# Designing an antibody Fv against a Rhodospirillales monooxygenase

Our target is an antibiotic biosynthesis monooxygenase from Rhodospirillales: MSHRAIVFRAECKPEFRADFIARAQRHAAVVRSEPGCIRCDVLVPVEDGNVIFLYELFDDEAALKAHSEMPYMPGWREDIAPMVITRDATFTIVTND

Our starting binder is an antibody Fv: VH: QVQLVQSGAEVKKPGASVKVSCKAFGYTFTSYLIHWVRQAPGQGLEWVGWIYPGIGLANYAQKFQGRVTMTRDTSISTAYMELSRLRSDDTAVYYCARLDDRDLAFDIWGQGTMVTVSS VL: DIQMTQSPSSVSASVGDRVTIACRASESVLDFLNWYQQRPGKAPQLLIYAANKLHSGVPSRFSGSGSGTDFTLTINSLQPEDFATYYCQQQYSRYATFGGGTKLEIK

Predicted structure:
């Protein structure tokens, strides 16, 4: 019933910021094709900085589970690993949908 | 060698259904999406949808929603597309294609399956 | 859906010519634009992905350019085997879409 969101945060190595954004945009394009994906945004700070976010919104828990099982998820993690200093995914429930 | 091999040509009457198969060779079937694309005689390419064989999740073009079903059998590395309530304008060659999710492009295509719908 | 418009719908050219084919998206697709070649009676084959990157084994006489909404495929020094129909295709949105195609005929 309630929508599920991922708030993904990556602190990029300065020399990989542009590469990370481009790779994340390609990832988001595939994620948006999932029937249970409502949106997948790549967010850059308003001020110049190397912390990049993805906001990923899914229909429900089942849609989030299906997303976690998609074949492109391991390649995404592997490709971004050398680009980031830290990364974190917070799994949330939307309270006002 | 990496390839997709499709089932043979079909002739159907309006109102019937058709099920086209697409067998994968030379790669891990459950690691890639399979897309379906059709081409009416003398016409351009039209996207139908995709299936992920690993969990059976599918996404269909709005035009085909309610008439198309995509399935798979992972034990024989085969994807299927079934189109129901056929009409004459469904006459086309139906292709399956593998999406390379790093390049976001169809890097391997099946040979195509001609489906003819006529009374 | 994102509409993809190709021009021209057909072109006649001679071996050795330079040919340019245009593709326009109804809204930005960033660089998620692919080009395919389809020879008569054959399945399409990938030529270019990400707007300007050549697929493995594609001759360097092919090149792509553009971003956002306006894209170009260029064939330098046309060869006899380049007689085919060319399609652009966007992979940005939930619903992939193809251009209408450009038929290249050798004069």
């Amino acid at each position: 019933m309630s929508h599920r969101a991922i708030v993904f945060r990556a602190e990029c190595k300065p020399e990989f910021r542009a590469d990370f954004i481009a790779r994340a945009q390609r990832h988001a394009a595939v994620v948006r094709s999932e029937p249970g994906c409502i949106r997948c945004d790549v967010l850059v700070p308003v001020e110049d900085g190397n912390v990049i976010f993805l906001y990923e919104l899914f229909d429900d828990e089942a849609a989030l589970k299906a997303h976690s099982e998609m074949p492109y998820m391991p390649g995404w993690r592997e490709d971004i690993a050398p680009m980031v200093i830290t990364r974190d995914a917070t799994f949330t429930i939307v309270t006002n949908d | 060698q990496v390839q997709l091999v499709q089932s043979g040509a079909e002739v159907k009457k309006p109102g019937a259904s058709v099920k086209v198969s697409c067998k994968a060779f030379g790669y891990t079937f459950t690691s890639y999406l399979i897309h379906w694309v059709r081409q009416a005689p003398g016409q351009g390419l039209e996207w139908v949808g995709w299936i992920y064989p690993g969990i059976g999740l599918a996404n269909y073009a709005q035009k085909f929603q309610g008439r198309v079903t995509m399935t798979r059998d992972t034990s024989i590395s085969t994807a299927y597309m079934e189109l129901s309530r056929l009409r004459s304008d469904d006459t086309a060659v139906y292709y399956c294609a593998r999406l390379d999710d790093r390049d976001l492009a169809f890097d391997i295509w099946g040979q195509g399956t001609m489906v003819t719908v006529s009374s | 859906d994102i509409q993809m418009t190709q021009s021209p719908s057909s072109v006649s050219a001679s071996v050795g010519d330079r040919v340019t084919i245009a593709c326009r998206a109804s809204e930005s697709v960033l660089d998620f634009l692919n080009w395919y070649q389809q020879r008569p009676g054959k399945a399409p084959q990938l030529l270019i992905y990400a707007a300007n990157k050549l697929h493995s084994g594609v001759p360097s006489r092919f090149s792509g350019s553009g971003s956002g909404t306006d894209f170009t495929l260029t064939i330098n020094s046309l060869q006899p085997e380049d007689f085919a129909t060319y399609y652009c295709q966007q992979q940005y949105s939930r619903y992939a879409t193809f251009g209408g195609g450009t038929k290249l005929e050798i004069k």

All the structures and binding effects here are computed predictions, not measurements. H: and L: mark the antibody's heavy and light chains, and residues without a prefix are the target's. Numbering runs sequentially along each chain.

The site has two neighboring stretches. One is a helix carrying Arg23, Arg26, Val30 and Ser33, which runs into a loop from Glu34 to Cys37. The other extends from Ala66 to the acidic pair Glu78 and Asp79, with Met70 and Pro71 in a loop between helical segments. The light chain meets the first stretch, while CDR-H2 and CDR-H3 reach both.

Each mutant is made from, and compared with, the best design so far, which we call the parent.

## CDR-H3 and CDR-L3

We begin with H:Tyr52Gln/H:Arg102Glu, which is predicted to be severely damaging. In the parent, H:Tyr52 rests on Met70 and Pro71, and H:Arg102 forms salt bridges with Glu78 and Asp79. The mutant cannot be placed reliably on the target, so we can only infer the cause: glutamate would face two like charges, and glutamine offers less nonpolar surface than a ring.

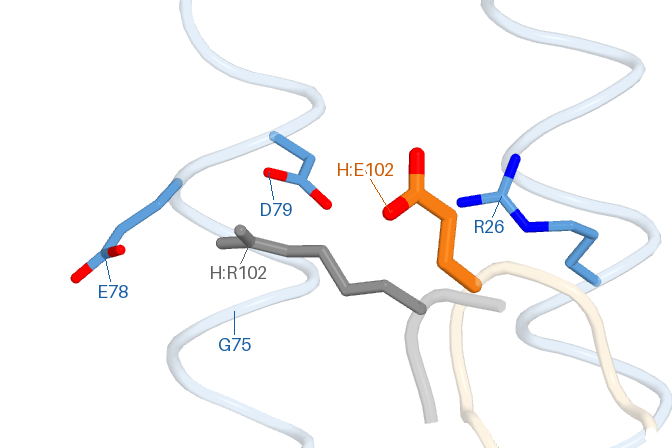
H:Arg102Glu is shown near Glu78 and Asp79, with the old side chain gray, the new one orange and target residues blue. In every panel, a dashed line is a polar contact in that particular model; the text counts only contacts that most of the models share.

For H:Arg102Lys/L:Arg94Trp, the prediction is also severely damaging, and no trustworthy binding geometry emerges. The parent's L:Arg94 hydrogen-bonds to the backbone of Glu34, Pro35 and Cys37, which a bulky indole probably cannot reproduce. Lysine keeps the charge of H:Arg102, but its shorter reach may contribute too.

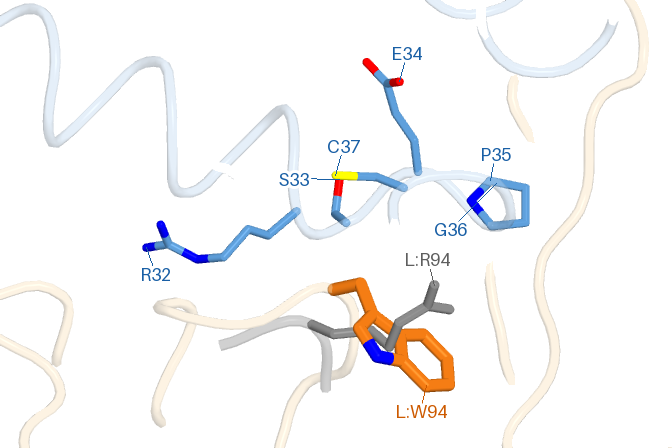
L:Arg94Trp is shown with the target stretch from Arg32 to Cys37.

H:Asp101Ser/L:Gln91His is predicted to be advantageous and becomes the parent. Serine lies against Tyr72 as aspartate did, and histidine, like glutamine, only grazes Ala29. These contacts do not explain the gain, although a neutral side chain may be easier to bury beside Tyr72 than a carboxylate.

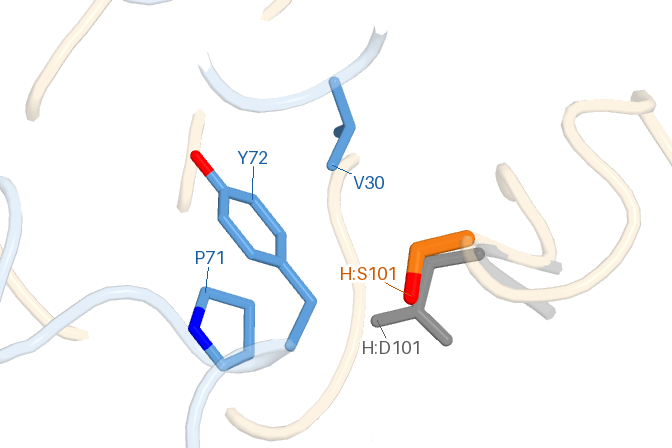
H:Asp101Ser is shown beside Val30, Pro71 and Tyr72.

Next comes H:Arg102His/L:His55Glu/L:Arg94Lys, predicted to be damaging. H:His102 keeps a backbone hydrogen bond to Arg26 but loses both salt bridges, and the bridge from L:Asp31 to Arg26 also goes. L:Lys94 still bonds to the loop backbone, and light-chain position 55 has no lasting contact before or after. The lost charge pairs seem the likeliest cause.

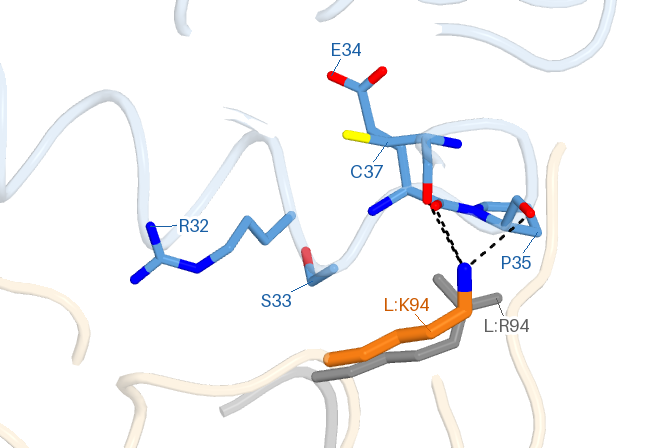
L:Arg94Lys is shown with Arg32, Ser33, Glu34 and Pro35.

H:Tyr32Phe/H:Asp103Glu makes two conservative changes, and their predicted effect is damaging. Either ring just brushes Pro71, and either acid bonds to Arg26 through its own backbone. The mutated positions therefore explain little, though H:Ser101 loses its packing against Tyr72, which may mean that CDR-H3 shifts.

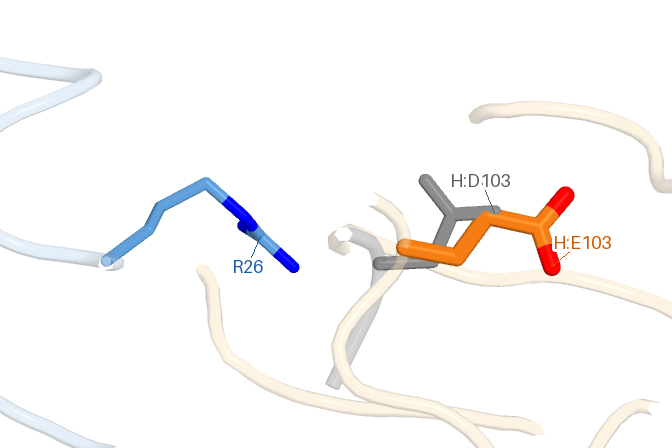
H:Asp103Glu is shown next to Arg26.

H:Arg102His/L:Arg94Lys, now without the mutation at L:His55, is again predicted to be damaging. Histidine hardly reaches Arg26 or Asp79, and the salt bridges of H:Arg102 and L:Asp31 disappear. Lysine leans on Arg32 and Ser33 without arginine's hydrogen bonds to the target backbone. So the earlier setback does not require L:His55Glu.

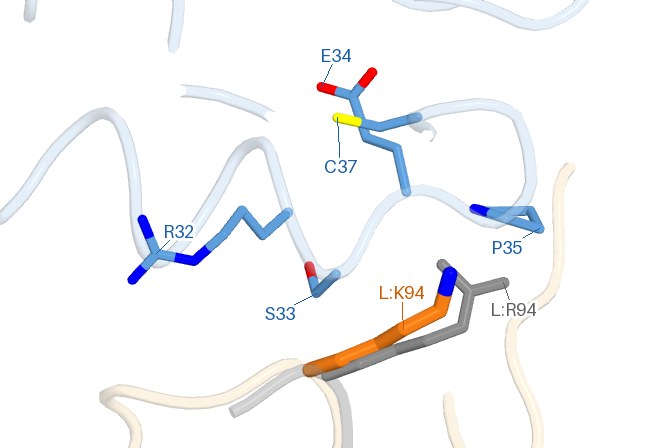
L:Arg94Lys is shown alongside Arg32, Ser33 and the adjoining loop.

With H:Ser101Pro/L:Tyr92Leu, the predicted effect is damaging. Proline still touches Tyr72, while leucine meets Ala29 and gives up the backbone hydrogen bond that L:Tyr92 makes to Arg32. H:Tyr52 gains a bond to the Glu69 backbone, but H:Trp50 loses Ser33 and Glu34, and H:Leu57 loses Met70. The Fv may be settling at a less favorable angle.

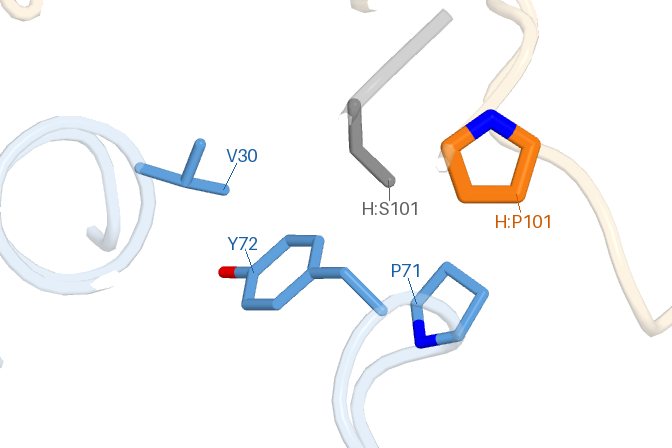
H:Ser101Pro is shown near Val30, Pro71 and Tyr72.

H:Leu57Val/H:Ser101Thr/H:Arg102His is predicted to be damaging as well. Valine and threonine keep their predecessors' contacts, and histidine now hydrogen-bonds to Glu78 and Asp79. A mostly neutral ring is probably a weaker partner for those acids than arginine. Arg26 also loses its links to H:Asp103 and L:Asp31, although H:Tyr52 gains one to the Glu69 backbone.

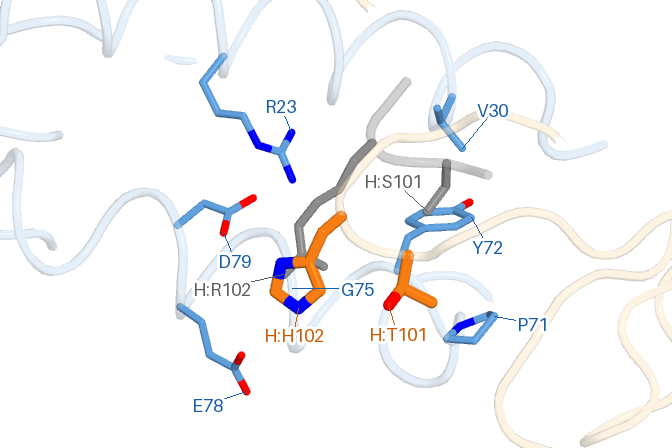
H:Arg102His and H:Ser101Thr are shown with Tyr72, Gly75, Glu78 and Asp79.

## The helix and loop around Ser33

Turning to H:Trp50Tyr/H:Arg102Gln, we get a severely damaging prediction. H:Trp50 spans Ser33, Glu34, Pro35 and Met70, tying the two stretches together, whereas the smaller tyrosine touches and hydrogen-bonds to Ser33 alone. Glutamine meanwhile forfeits the salt bridges to the acidic pair. Either loss could matter.

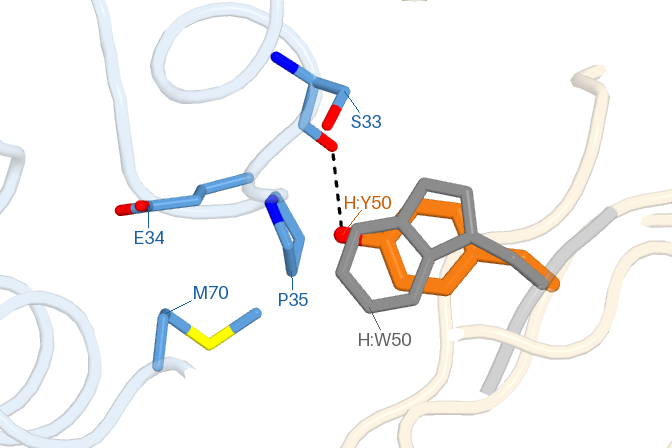
H:Trp50Tyr is shown among Ser33, Glu34, Pro35 and Met70.

H:Ser31Ile/L:Arg94Phe is predicted to be highly damaging, leaving no dependable model of the complex. H:Ser31 only skims Pro71 in the parent, while L:Arg94 bonds to the backbone of Arg32 and Glu34. A phenyl ring cannot donate those hydrogen bonds. Together with the earlier tryptophan, this suggests that aromatic residues suit the loop poorly, though neither is tested alone.

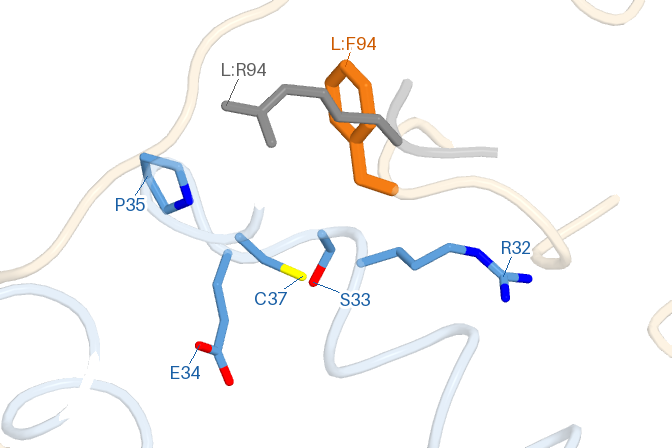
L:Arg94Phe is shown with Arg32, Ser33, Glu34, Pro35 and Cys37.

The pair H:Leu104Tyr/L:Tyr92Leu is predicted to be damaging. H:Leu104 sits against Arg26 and Val30, but tyrosine keeps only Val30, and nearby H:Arg102 loses its backbone bond to Arg26 and its packing with Asp79. The larger ring may displace CDR-H3. Yet L:Leu92 again trades the Arg32 bond for contact with Ala29, so it may share the blame.

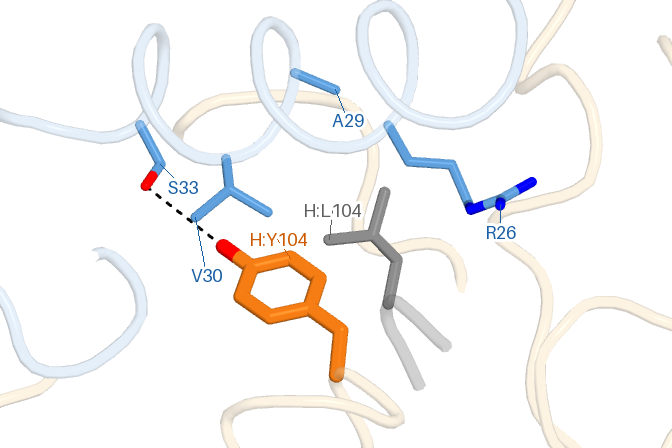
H:Leu104Tyr is shown along the helix bearing Arg26, Ala29, Val30 and Ser33.

For H:Leu57Asn/L:Phe32Leu, the prediction is advantageous, and we carry both mutations forward. Asparagine keeps Met70 but lets go of Pro35, and L:Leu32 keeps Arg26 but releases Gln25 and Ala29. Arg26 loses its links to H:Asp103 and L:Asp31, while L:Tyr92 gains packing against Arg32. The contacts do not readily explain the improvement, but they suggest that the L:Asp31 salt bridge is dispensable.

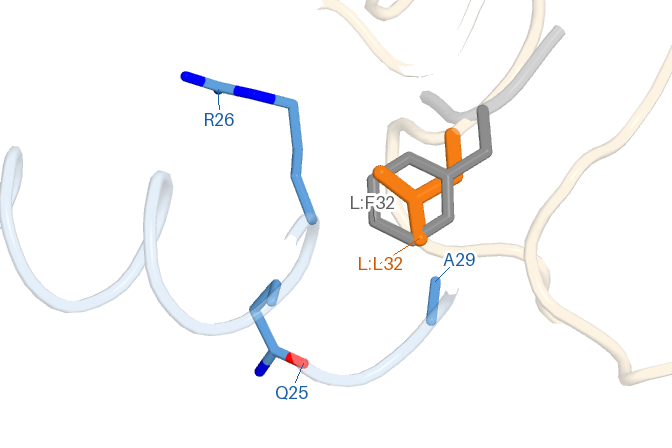
L:Phe32Leu is shown beside Gln25, Arg26 and Ala29.

Against this new parent, H:Leu33Tyr/H:Trp50Leu is predicted to be damaging. H:Leu50 scarcely reaches Ser33 and loses tryptophan's other partners, while H:Tyr33 meets Ser33 where H:Leu33 met Pro71. Neighbors rearrange, with H:Ile55 leaving Ala66 and Glu69 for Met70. The new contacts apparently cannot replace the broad indole surface.

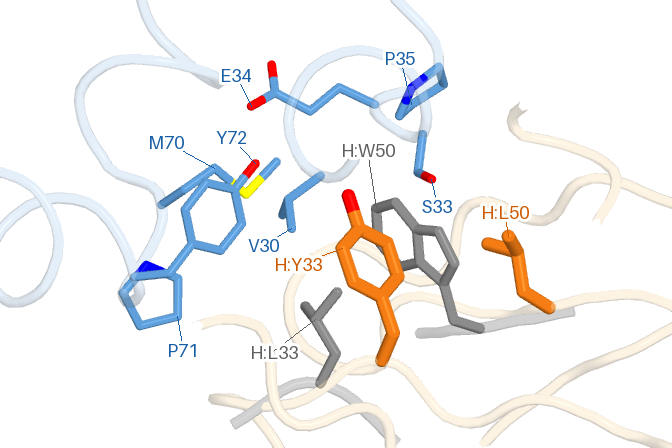
H:Leu33Tyr and H:Trp50Leu are shown with Ser33, Pro35, Met70 and Pro71.

H:Leu99Phe/L:His55Glu/L:Arg94Lys is predicted to be advantageous and takes over as parent. Phenylalanine settles against Val30, which leucine hardly reached. Lysine lies along Arg32, Ser33 and Pro35 and bonds to the backbone of Glu34 and Cys37, where arginine bonded to Arg32 and Glu34. H:Trp50 gains a bond to the Ser33 backbone, and L:Glu55 makes no persistent contact.

Closer nonpolar packing may help, but no single mutation can take the credit. Notice that both light-chain mutations appeared earlier with H:Arg102His, which adds to our suspicion of that histidine.

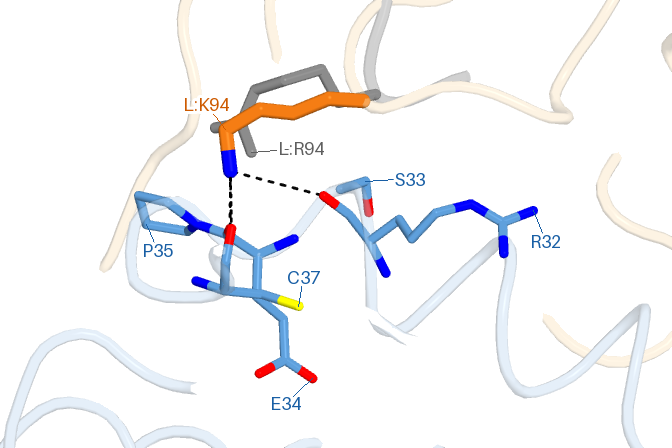
L:Arg94Lys is shown near Arg32, Ser33, Glu34, Pro35 and Cys37.

## CDR-H2 and the surface around Met70

Now take H:Tyr52Asn/H:Phe99Val/L:Leu30Arg, predicted to be severely damaging. Asparagine keeps Met70 and bonds to the Glu69 backbone but no longer covers Pro71. Valine loses Val30, while L:Arg30 touches Gln25 as leucine did. H:Trp50 and L:Tyr92 also lose hydrogen bonds. Removing two rings probably leaves the interface underpacked.

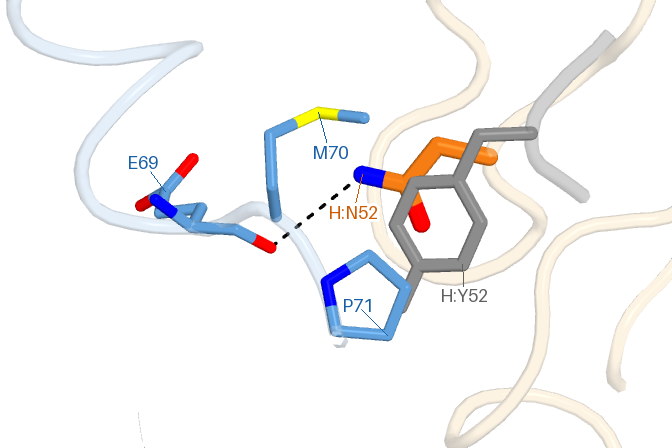
H:Tyr52Asn is shown with Glu69, Met70 and Pro71.

The predicted effect of H:Tyr52Phe/H:Arg102Leu is highly damaging. Phenylalanine preserves the packing against Met70 and Pro71, but leucine merely grazes Asp79, with no salt bridges and no bond to Arg26. H:Trp50 and L:Lys94 shed contacts too. Losing arginine is the more plausible cause, though the tyrosine hydroxyl could also count.

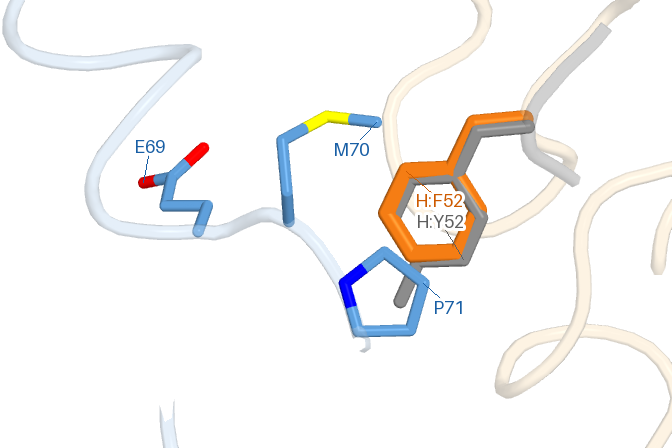
H:Tyr52Phe is shown beside Glu69, Met70 and Pro71.

H:Leu33Phe/H:Trp50Thr/H:Asn57Phe is predicted to be severely damaging. Threonine retains only a glancing contact with Ser33 out of everything tryptophan provided, and H:Phe33 leaves Pro71. H:Phe57 lies more firmly on Pro35 and Ala66 than asparagine did, but H:Asn59 loses its bond to the Ser33 backbone and H:Phe99 loses Val30. Rings added nearby seem unable to stand in for H:Trp50.

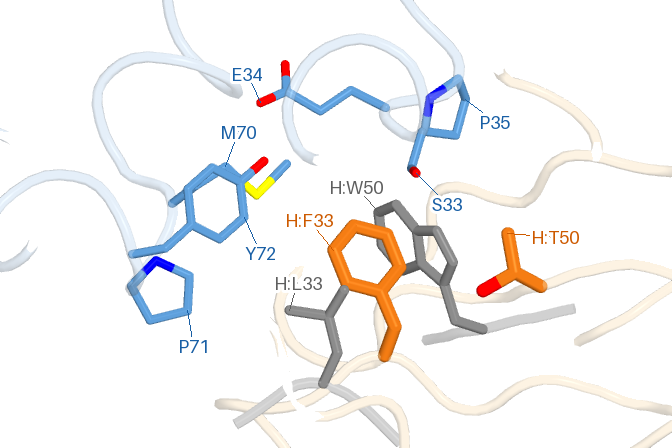
H:Trp50Thr and H:Leu33Phe are shown with Ser33, Pro35, Met70, Pro71 and Tyr72.

For H:Tyr52Met/H:Ile55Asn/L:Ala50Glu, the prediction is highly damaging. Methionine still covers Met70 and Pro71, but asparagine gives up isoleucine's packing against Ala66 and Glu69. L:Glu50, like alanine, only brushes Arg26 and forms no salt bridge. H:Trp50 also loses Met70 and a hydrogen bond to Ser33, suggesting that CDR-H2 loosens more broadly.

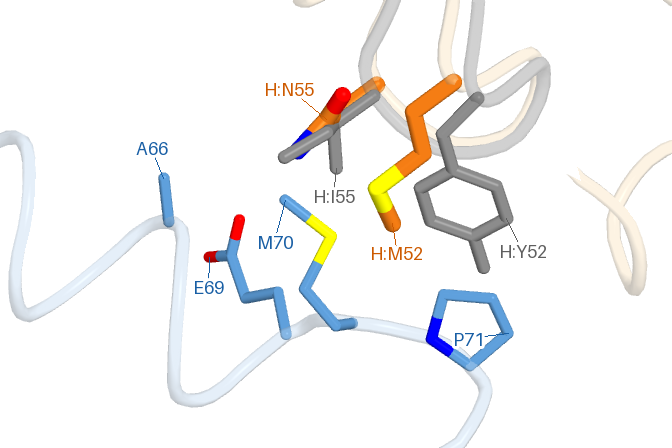
H:Tyr52Met and H:Ile55Asn are shown with Ala66, Glu69, Met70 and Pro71.

## The whole interface

The best design carries H:Leu57Asn/H:Leu99Phe/H:Asp101Ser and L:Phe32Leu/L:His55Glu/L:Gln91His/L:Arg94Lys. Together they are predicted to be highly advantageous over the start, and the interface is modelled with confidence.

Its sequence is: VH: QVQLVQSGAEVKKPGASVKVSCKAFGYTFTSYLIHWVRQAPGQGLEWVGWIYPGIGNANYAQKFQGRVTMTRDTSISTAYMELSRLRSDDTAVYYCARFDSRDLAFDIWGQGTMVTVSS VL: DIQMTQSPSSVSASVGDRVTIACRASESVLDLLNWYQQRPGKAPQLLIYAANKLESGVPSRFSGSGSGTDFTLTINSLQPEDFATYYCQQHYSKYATFGGGTKLEIK

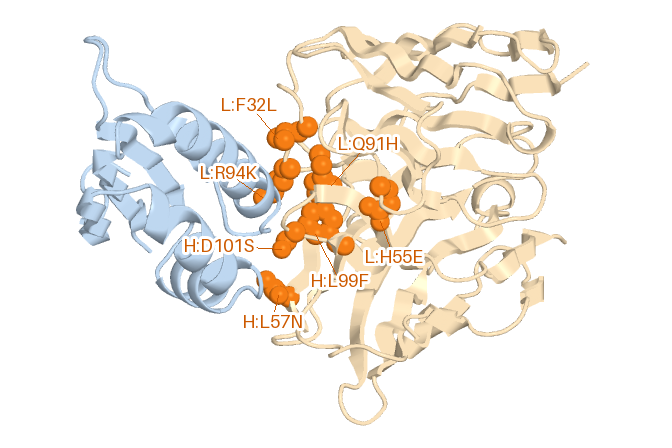
The whole complex is shown with the target pale blue, the binder pale orange and the side chains that differ from the start as orange spheres.

So what does this target want? Because mutations always arrive together, each preference is an inference. The predictions favor arginine at heavy-chain position 102, facing Glu78 and Asp79, despite the like charge of nearby Arg23. They favor a broad nonpolar face on CDR-H2, with H:Trp50 reaching from Ser33 to Met70, H:Tyr52 over Met70 and Pro71, and H:Ile55 against Ala66 and Glu69.

In CDR-H3, the favored combination puts H:Phe99 on Val30, H:Leu104 on Arg26 and the small, neutral H:Ser101 beside Tyr72. On the light chain, it keeps L:Tyr92 at Arg32 and offers the Glu34 loop a long, flexible hydrogen-bond donor at position 94, either lysine or arginine.

The predictions argue against replacing H:Arg102 or H:Tyr52, shrinking H:Trp50, and putting an aromatic ring at light-chain position 94. They allow more freedom at heavy-chain position 57 and light-chain position 32, where the design improves even as those residues make fewer contacts.